# Nanobody design against a Sphingobium antidote protein

Target (addiction module antidote protein, *Sphingobium*): MMTIELTRFDAAAYLTEAEDQADLLAEALATGDVHVITQAIGIVARAHGMTELAQETGIKRQQLYRVLGPEGNPTLGTMLKLLPALGLRMRIEAAA

Starting binder (a nanobody, or VHH): EVQLVESGGGLVQAGGSLRLSCVASGIKVESNAMAWYRQPPGNERDWVATIFIRFIFYADSVKGRFTVSRDNAKNTLYLQMNSLEPEDTATYYCWDYFFPIWGQGTLVTVSS

Structure prediction before any mutation:
């Protein structure tokens, strides 16, 4: 609660295209690692704009930083709010 | 406990090269979003580069001159700095976005 900006991803300025954002998330999801996936969502959220995302989802900006930070493990419910606001959706594919 | 230890800094002439290392413990460099930052004397920290999974991003001021890499077996992040200029003089830090901690830094001085 001491600050409203817990982490910063300066590369977000270089990740503005939806295609690049989707590629990053797909790569992270393929790892099966919640830690990696949470970081990837946080990166895309910062590229979108955390203030805008908070407004669109109804999640407070500080909560977004906490949920997508080092101790974060966003719930499925949270994911279902975040992804549409980011212009993204989940698709399930059969494994080989 | 998460720790980041930078090394490899020193005095080098303009046009020279230097490779910095960041040895990590408590996290895995292969799976974390990690970055290099630098703090010139008397100035704020500036972003240099970021690596996350297979994606690598560079600040415009270092693009083409600096290369980030990692050795997953040694849990070490590298910054290869080529064509160094006096304005590259700074304390260089590695950074872990998931556990937002700073290492102690390593000083790079580029003389003309």
């Amino acid at each position: 609660m001491m600050t409203i900006e817990l982490t910063r991803f300066d590369a977000a300025a270089y990740l503005t295209e939806a295609e690049d954002q989707a590629d990053l998330l797909a790569e992270a999801l393929a790892t099966g690692d919640v830690h990696v996936i949470t970081q990837a969502i946080g990166i895309v959220a910062r590229a979108h704009g955390m203030t805008e995302l908070a407004q669109e989802t109804g999640i407070k900006r500080q909560q977004l930083y906490r949920v997508l930070g080092p101790e974060g493990n966003p719930t499925l419910g949270t994911m279902l709010k975040l992804l549409p606001a980011l212009g993204l959706r989940m698709r399930i594919e059969a494994a080989a | 406990e998460v720790q980041l230890v930078e090394s490899g800094g020193g005095l080098v002439q303009a046009g020279g090269s230097l490779r910095l290392s960041c040895v990590a413990s408590g996290i895995k460099v292969e799976s974390n979003a990690m970055a290099w930052y630098r703090q010139p004397p008397g100035n704020e920290r500036d972003w240099v580069a970021t690596i996350f999974i297979r994606f690598i991003f560079y600040a415009d001021s270092v693009k083409g001159r600096f290369t980030v890499s990692r050795d997953n077996a040694k849990n070490t992040l590298y910054l290869q700095m080529n064509s160094l200029e006096p304005e590259d003089t700074a304390t260089y830090y590695c950074w872990d976005y998931f556990f937002p901690i700073w290492g102690q830094g390593t000083l790079v001085t580029v003389s003309s």

Residues are numbered sequentially along each chain, so binder numbers do not follow an antibody scheme. The target belongs to a family of proteins that neutralize a partner toxin.

## The site and the starting interface

The binding site on the target is mostly helical. Leu24, Val36, Gln39, Ala40 and Ile43 form a largely greasy patch, with Phe9, Ala11, Tyr14 and Leu15 close by. Charged residues sit around it: Asp10, Asp23, Glu27, Asp33 and Arg46.

The starting binder meets this surface mainly through CDR2. Its Phe52 sits on the greasy patch, Phe57 covers Ala11, Tyr14 and Leu15, Phe55 reaches Asp23, Leu24 and Glu27, and Arg54 forms a salt bridge with Glu27. In CDR1, Asn32 hydrogen-bonds to His35. In CDR3, Tyr97 touches Phe9, while Phe98 and Phe99 lie against Pro70.

Everything below is computed: a model predicts each structure and its interface decides each outcome, with no assay behind either. In each round, mutations are made on the working design, the best so far.

## Round 1: serine in place of Thr50

Thr50, in the binder's CDR2, touches the target's Phe9 and Ala11. Round 1 tries serine in place of Thr50; binding to the target rises, per the model, and serine joins the working design. Ser50 keeps Phe9 but loses Ala11. The contacts therefore don't explain the gain, though a smaller side chain may fit more easily here.

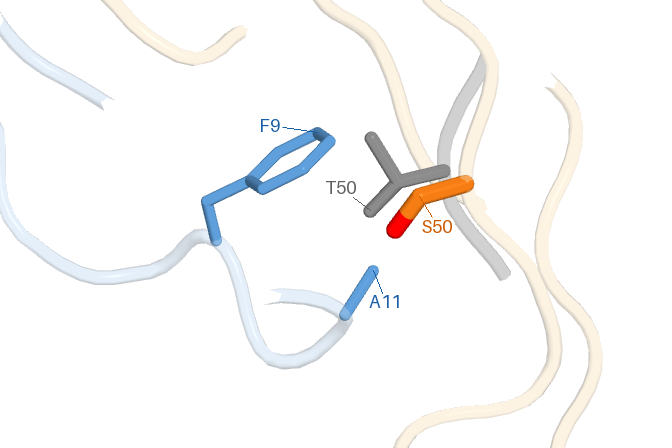
Serine in place of Thr50, with the old side chain in gray, the new one in orange and the target's Phe9 and Ala11 in blue. These views use one predicted model apiece and draw its polar contacts as dashes; some don't hold up in repeat predictions, and the text doesn't count them.

## Round 2: glutamate in place of Ser50, leucine in place of Phe55

Both positions are in CDR2. Ser50 touches the target's Phe9, and Phe55 covers Asp23, Leu24 and Glu27. With glutamate in place of Ser50 and leucine in place of Phe55, predicted binding falls sharply, and the working design stays as it was. The model no longer places the binder reliably, so there are no new contacts to read. A charge beside Phe9 is a plausible problem, but the two mutations are not separated.

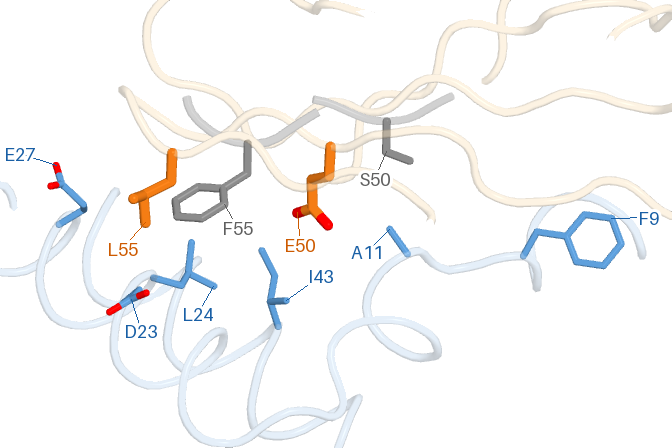
Glutamate in place of Ser50 and leucine in place of Phe55, with the target's Phe9, Ala11, Asp23, Leu24, Glu27 and Ile43.

## Round 3: phenylalanine in place of Pro100

Pro100, in CDR3, has no steady contact with the target. Phenylalanine in place of Pro100, within the binding region, has a neutral influence on predicted binding, and the mutation is not kept. Phe100 finds no steady partner either, and Tyr37 of the binder loses its contact with the target's Asp10. Extra aromatic bulk seems to bring little when it has nothing to rest on.

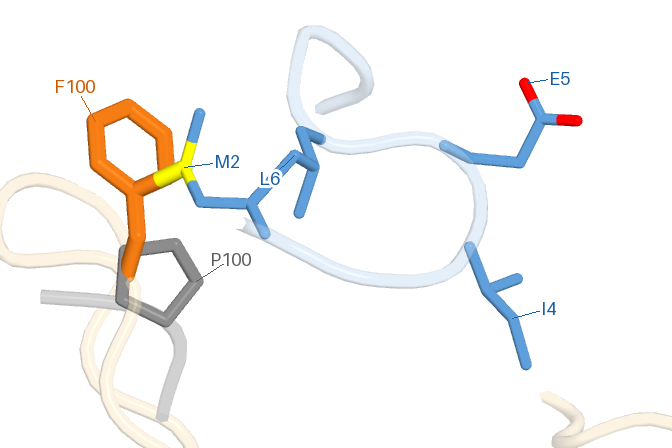
Phenylalanine in place of Pro100, with the target's Met2, Ile4, Glu5 and Leu6.

## Round 4: lysine in place of Ser31, leucine in place of Phe98

Ser31, in CDR1, makes a backbone hydrogen bond to the target's Gln39. Phe98, in CDR3, rests on His35, Gln39, Gly69 and Pro70. Within the binder, the change to Lys31 and Leu98 increases its predicted affinity for the target, and both mutations are carried forward. Lys31 keeps the backbone bond, adds a salt bridge with Asp33 and touches Val36, while Leu98 keeps every contact of the old phenylalanine. The new charge pair is the likelier source of the gain, although the mutations are not tested apart.

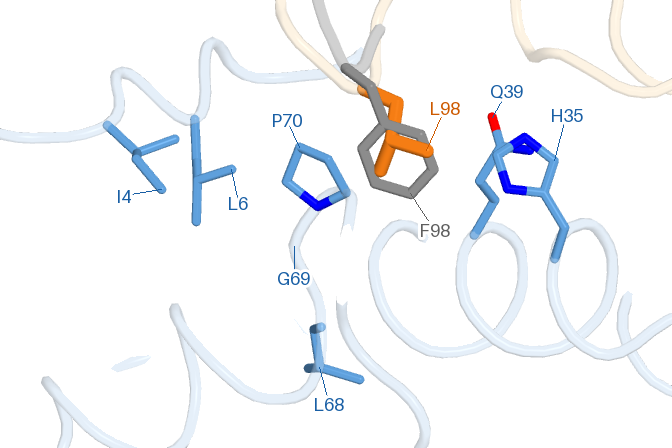
Leucine in place of Phe98, with the target's Ile4, Leu6, His35, Gln39, Leu68, Gly69 and Pro70.

## Round 5: isoleucine in place of Leu98

Leu98 touches the target's His35, Gln39, Gly69 and Pro70. Once isoleucine replaces Leu98, the binder is predicted to bind the target as before, and leucine stays in the working design. Ile98 gives up His35 but holds the other three, and the binder's Trp102 gains the target's Met2. The two side chains are equally greasy and similar in size, which fits the flat result.

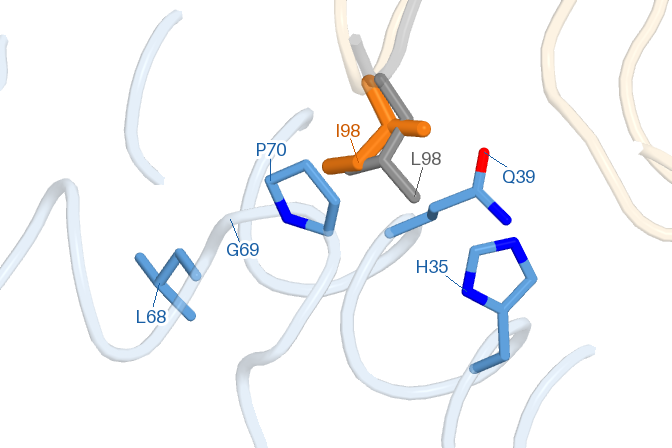
Isoleucine in place of Leu98, with the target's His35, Gln39, Leu68, Gly69 and Pro70.

## Round 6: alanine in place of Ser50

Ser50 touches the target's Phe9. Round 6 tries alanine in place of Ser50; binding holds steady, per the model, and serine is retained. Ala50 still touches Phe9, and the binder's Tyr37 gains a hydrogen bond to the backbone of the target's Arg8. Serine's hydroxyl makes no hydrogen bond to the target, so losing it probably costs little.

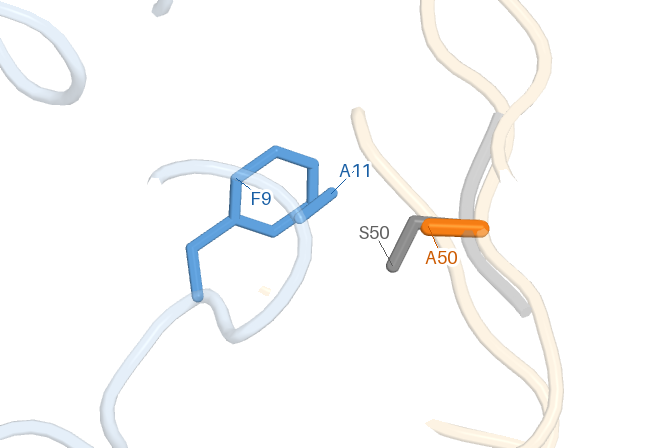
Alanine in place of Ser50, with the target's Phe9 and Ala11.

## Round 7: histidine in place of Asn32, phenylalanine in place of Tyr97

Asn32, in CDR1, hydrogen-bonds to the target's His35. Tyr97, in CDR3, lies against Phe9, Ile43 and Arg46, and also hydrogen-bonds to Arg46. With His32 and Phe97 in place, predicted binding falls, and neither mutation is kept. His32 has only a faint contact with Gln39, and Phe97 keeps Phe9 and Ile43 but loses Arg46. Two hydrogen bonds disappear together, a likely cost that cannot be divided between the mutations.

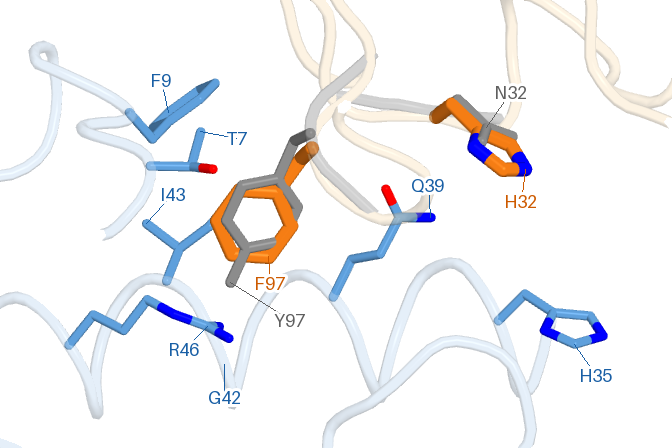
Phenylalanine in place of Tyr97 and histidine in place of Asn32, with the target's Thr7, Phe9, His35, Gln39, Gly42, Ile43 and Arg46.

## Round 8: proline in place of Phe52, leucine in place of Tyr58

Phe52 covers the target's Leu24, Val36, Gln39, Ala40 and Ile43. Tyr58, also in CDR2, makes only slight contact with Tyr14. The pair of mutations, Pro52 and Leu58, strongly disfavors binding to the target in the model, and the working design is unchanged. The binder settles in a different pose, where Pro52 touches Glu27 and Thr31, and Leu58 meets Glu5 and Thr7 and makes a backbone hydrogen bond to Gln39. Loss of the large aromatic group from the greasy patch is the likely reason, though Leu58 may contribute.

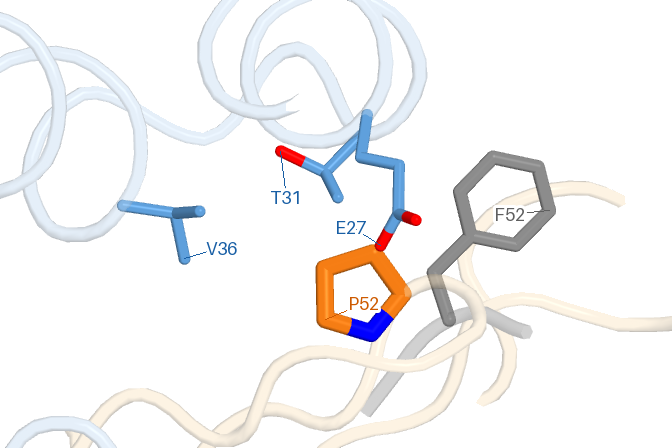
Proline in place of Phe52, with the old binder laid onto the new pose and the target's Glu27, Thr31 and Val36.

## Round 9: leucine in place of Phe57, phenylalanine in place of Tyr97

Phe57 covers the target's Ala11, Tyr14 and Leu15. Tyr97 touches Phe9, Ile43 and Arg46, with a hydrogen bond to Arg46. Within the binder, the change to Leu57 and Phe97 decreases its predicted affinity for the target, and both old residues stay. Leu57 loses Leu15; Phe97 keeps its three neighbors but not the hydrogen bond. Either loss could matter, and this round cannot say which does.

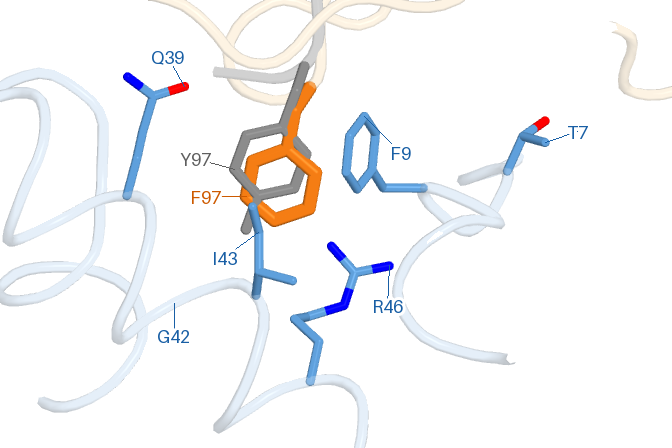
Phenylalanine in place of Tyr97, with the target's Thr7, Phe9, Gln39, Gly42, Ile43 and Arg46.

## Round 10: alanine in place of Ser50, phenylalanine in place of Tyr97, aspartate in place of Pro100

Ser50 touches the target's Phe9, Tyr97 has the contacts described in round 9, and Pro100 has no steady partner. Once the Ala50, Phe97 and Asp100 variant is adopted, the binder is predicted to bind the target more tightly, and all three mutations enter the working design. Asp100 touches Leu6 and Thr7 and hydrogen-bonds to Thr7, including its backbone. Phe97 adds Gln39 and Gly42, while Asn32 loses its bond to His35. The new polar contacts at Asp100 probably help, but the credit belongs to the set.

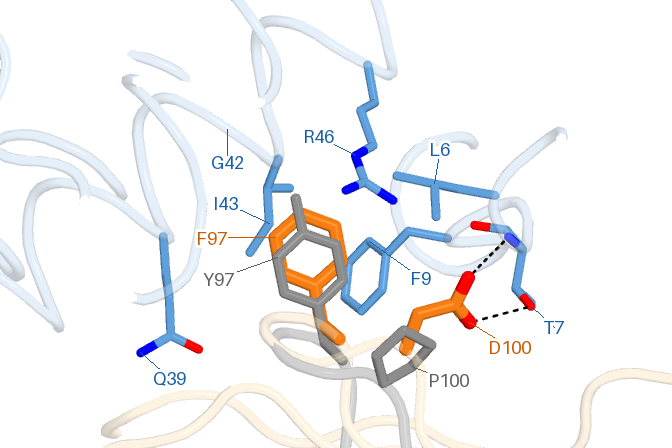
Phenylalanine in place of Tyr97 and aspartate in place of Pro100, with the target's Leu6, Thr7, Phe9, Gln39, Gly42, Ile43 and Arg46.

## Round 11: threonine in place of Ala50, leucine in place of Ile53, histidine in place of Phe99

Ala50 touches the target's Phe9, Ile53 touches Glu27 and Ala28, and Phe99 rests on Pro70. Round 11 tries all three mutations at once; binding drops, per the model, and none is kept. Thr50 regains Ala11, Leu53 adds Val36 and His99 stays on Pro70. The direct contacts hold or grow, so they don't explain the drop.

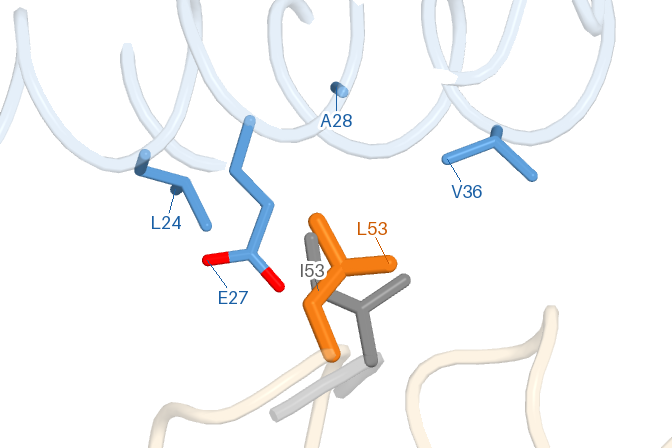
Leucine in place of Ile53, with the target's Leu24, Glu27, Ala28 and Val36.

## Round 12: valine in place of Ala33

Ala33, in CDR1, makes a backbone hydrogen bond to the target's Gln39. With valine in place of Ala33, predicted binding rises, and valine is carried forward. Val33 gives up that bond and touches Phe9 instead. Around it, Asn32 regains its hydrogen bond to His35, and Tyr37 now bonds to the backbone of Phe9 rather than to Arg8 and Asp10. The larger greasy side chain likely suits the aromatic Phe9.

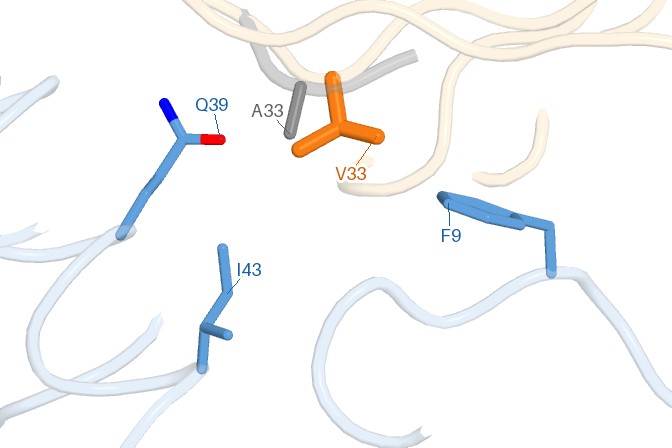
Valine in place of Ala33, with the target's Phe9, Gln39 and Ile43.

## Round 13: leucine in place of Ala50, glutamate in place of Asp100

Ala50 touches the target's Phe9, and Asp100 now forms a salt bridge with Arg8. The two mutations, Leu50 and Glu100, disfavor binding to the target in the model, and the working design stands. The pose shifts: Leu50 adds Ala11, and Glu100 bonds to Thr7 and pairs with Arg46, but Val33 leaves Phe9 and Asn32 loses His35. The extra bulk of the new side chains may force the shift, with no way to tell which is responsible.

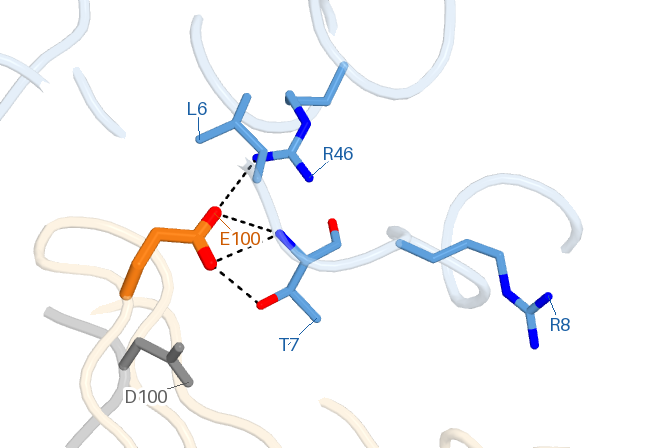
Glutamate in place of Asp100, with the target's Leu6, Thr7, Arg8 and Arg46.

## Round 14: threonine in place of Phe97

Phe97 touches the target's Asp10 and Arg46. Within the binder, the change to Thr97 decreases its predicted affinity for the target, and phenylalanine stays. Thr97 retains only a marginal contact with Phe9. It is probably too small to replace the surface the aromatic ring covers.

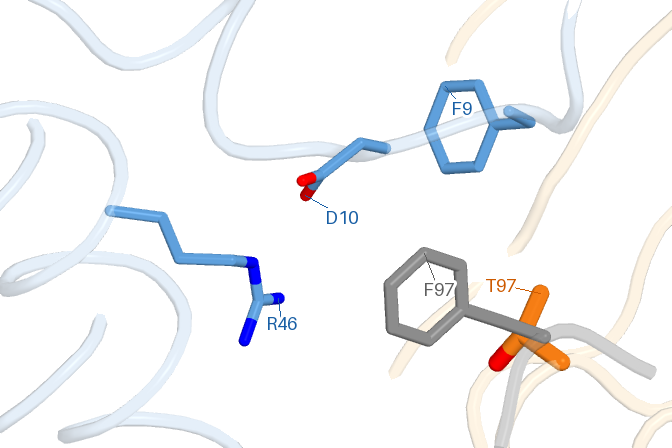
Threonine in place of Phe97, with the target's Phe9, Asp10 and Arg46.

## Round 15: glutamate in place of Phe52

Phe52 still covers the target's Leu24, Val36, Gln39, Ala40 and Ile43. Once glutamate replaces Phe52, the binder is predicted to bind the target far more loosely, and the mutation is dropped. The model finds no reliable placement for the binder. A negative charge is likely a poor match for this mostly greasy patch.

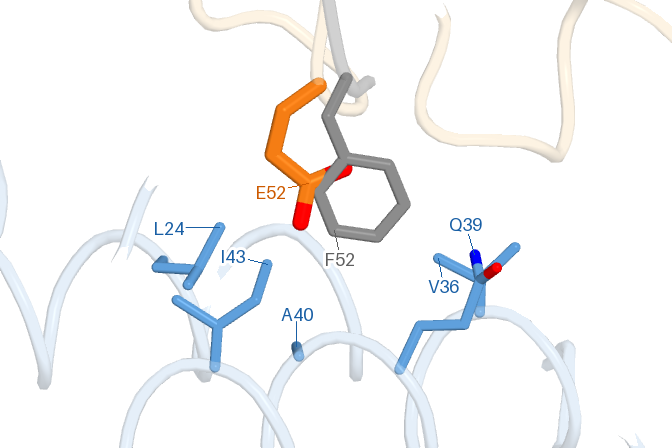
Glutamate in place of Phe52, with the target's Leu24, Val36, Gln39, Ala40 and Ile43.

## Round 16: threonine in place of Ile53, tyrosine in place of Leu98

Ile53 touches the target's Glu27 and Ala28, and Leu98 rests on Pro70. Round 16 tries both mutations; binding drops steeply, per the model, and both old residues remain. Thr53 loses Ala28, and Phe55 lets go of Glu27. Tyr98 gains several neighbors and a hydrogen bond to the backbone of Pro70, so contact at that position alone doesn't account for the result.

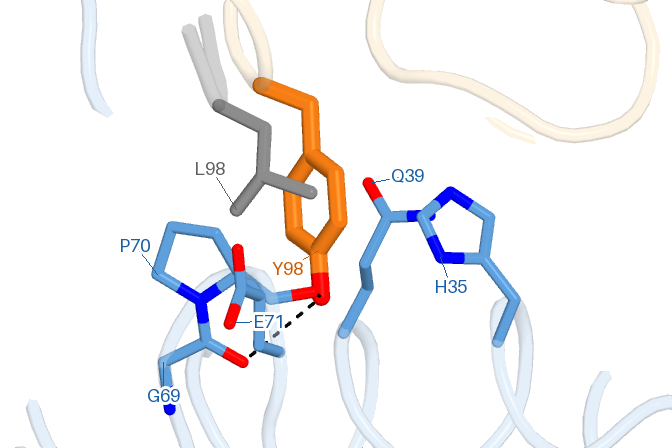
Tyrosine in place of Leu98, with the target's His35, Gln39, Gly69, Pro70 and Glu71.

## Round 17: methionine in place of Phe57

Phe57 covers the target's Phe9, Ala11, Tyr14 and Leu15. With methionine in place of Phe57, predicted binding falls sharply, and phenylalanine is kept. Met57 holds only Ala11, and the hydrogen bonds from Asn32 to His35 and from Tyr37 to Phe9 also vanish. Methionine is greasy but not aromatic, and it seems unable to cover the same neighbors.

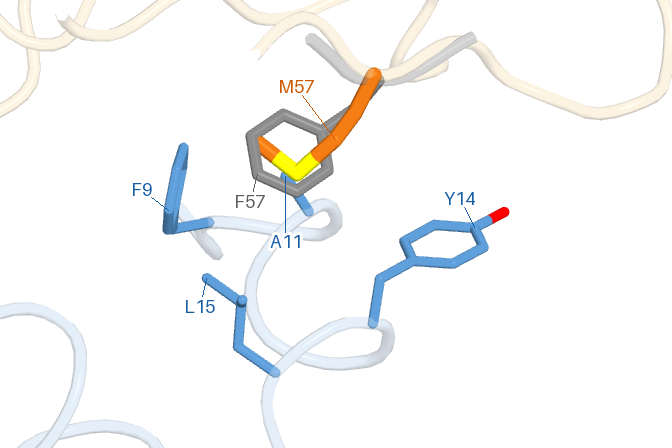
Methionine in place of Phe57, with the target's Phe9, Ala11, Tyr14 and Leu15.

## The final design

The best design is the one reached in round 12. It carries Lys31, Val33, Ala50, Phe97, Leu98 and Asp100, and its predicted binding is far better than that of the starting binder.

Final binder: EVQLVESGGGLVQAGGSLRLSCVASGIKVEKNVMAWYRQPPGNERDWVAAIFIRFIFYADSVKGRFTVSRDNAKNTLYLQMNSLEPEDTATYYCWDFLFDIWGQGTLVTVSS

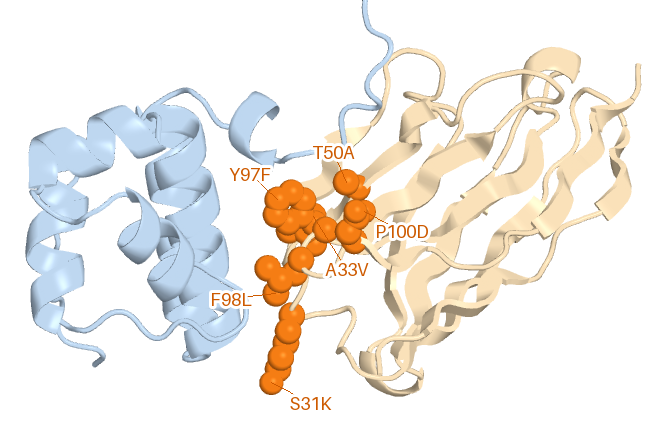
The whole final complex, with the target in pale blue, the binder in pale orange and the side chains that differ from the start as orange spheres.

## What this target wants from a binder

The predictions favor a large aromatic anchor on the patch formed by the target's Leu24, Val36, Gln39, Ala40 and Ile43. Phe52 fills that role, and glutamate there is strongly disfavored. Phe57 is a second anchor, over Phe9, Ala11, Tyr14 and Leu15; methionine alone fails badly there, and leucine does poorly in company. Position 97 also favors an aromatic residue over threonine, and phenylalanine can serve without tyrosine's hydroxyl.

Near Phe9, position 50 favors a small side chain, serine or alanine, while valine suits position 33. Every larger or charged residue tried at position 50 after round 1 does worse, though always alongside other mutations.

Charge appears useful at the rim: Lys31 faces Asp33, Arg54 faces Glu27 and Asp100 faces Arg8. The gains with Lys31 and Asp100 came in combinations, so their own shares are unknown. At position 98, leucine and isoleucine look interchangeable, and the case against tyrosine is tied to Thr53.

What the predictions advise against is charge on the greasy patch, loss of the CDR2 aromatics, and counting contacts as proof of improvement: rounds 11, 13 and 16 all add some and still do worse.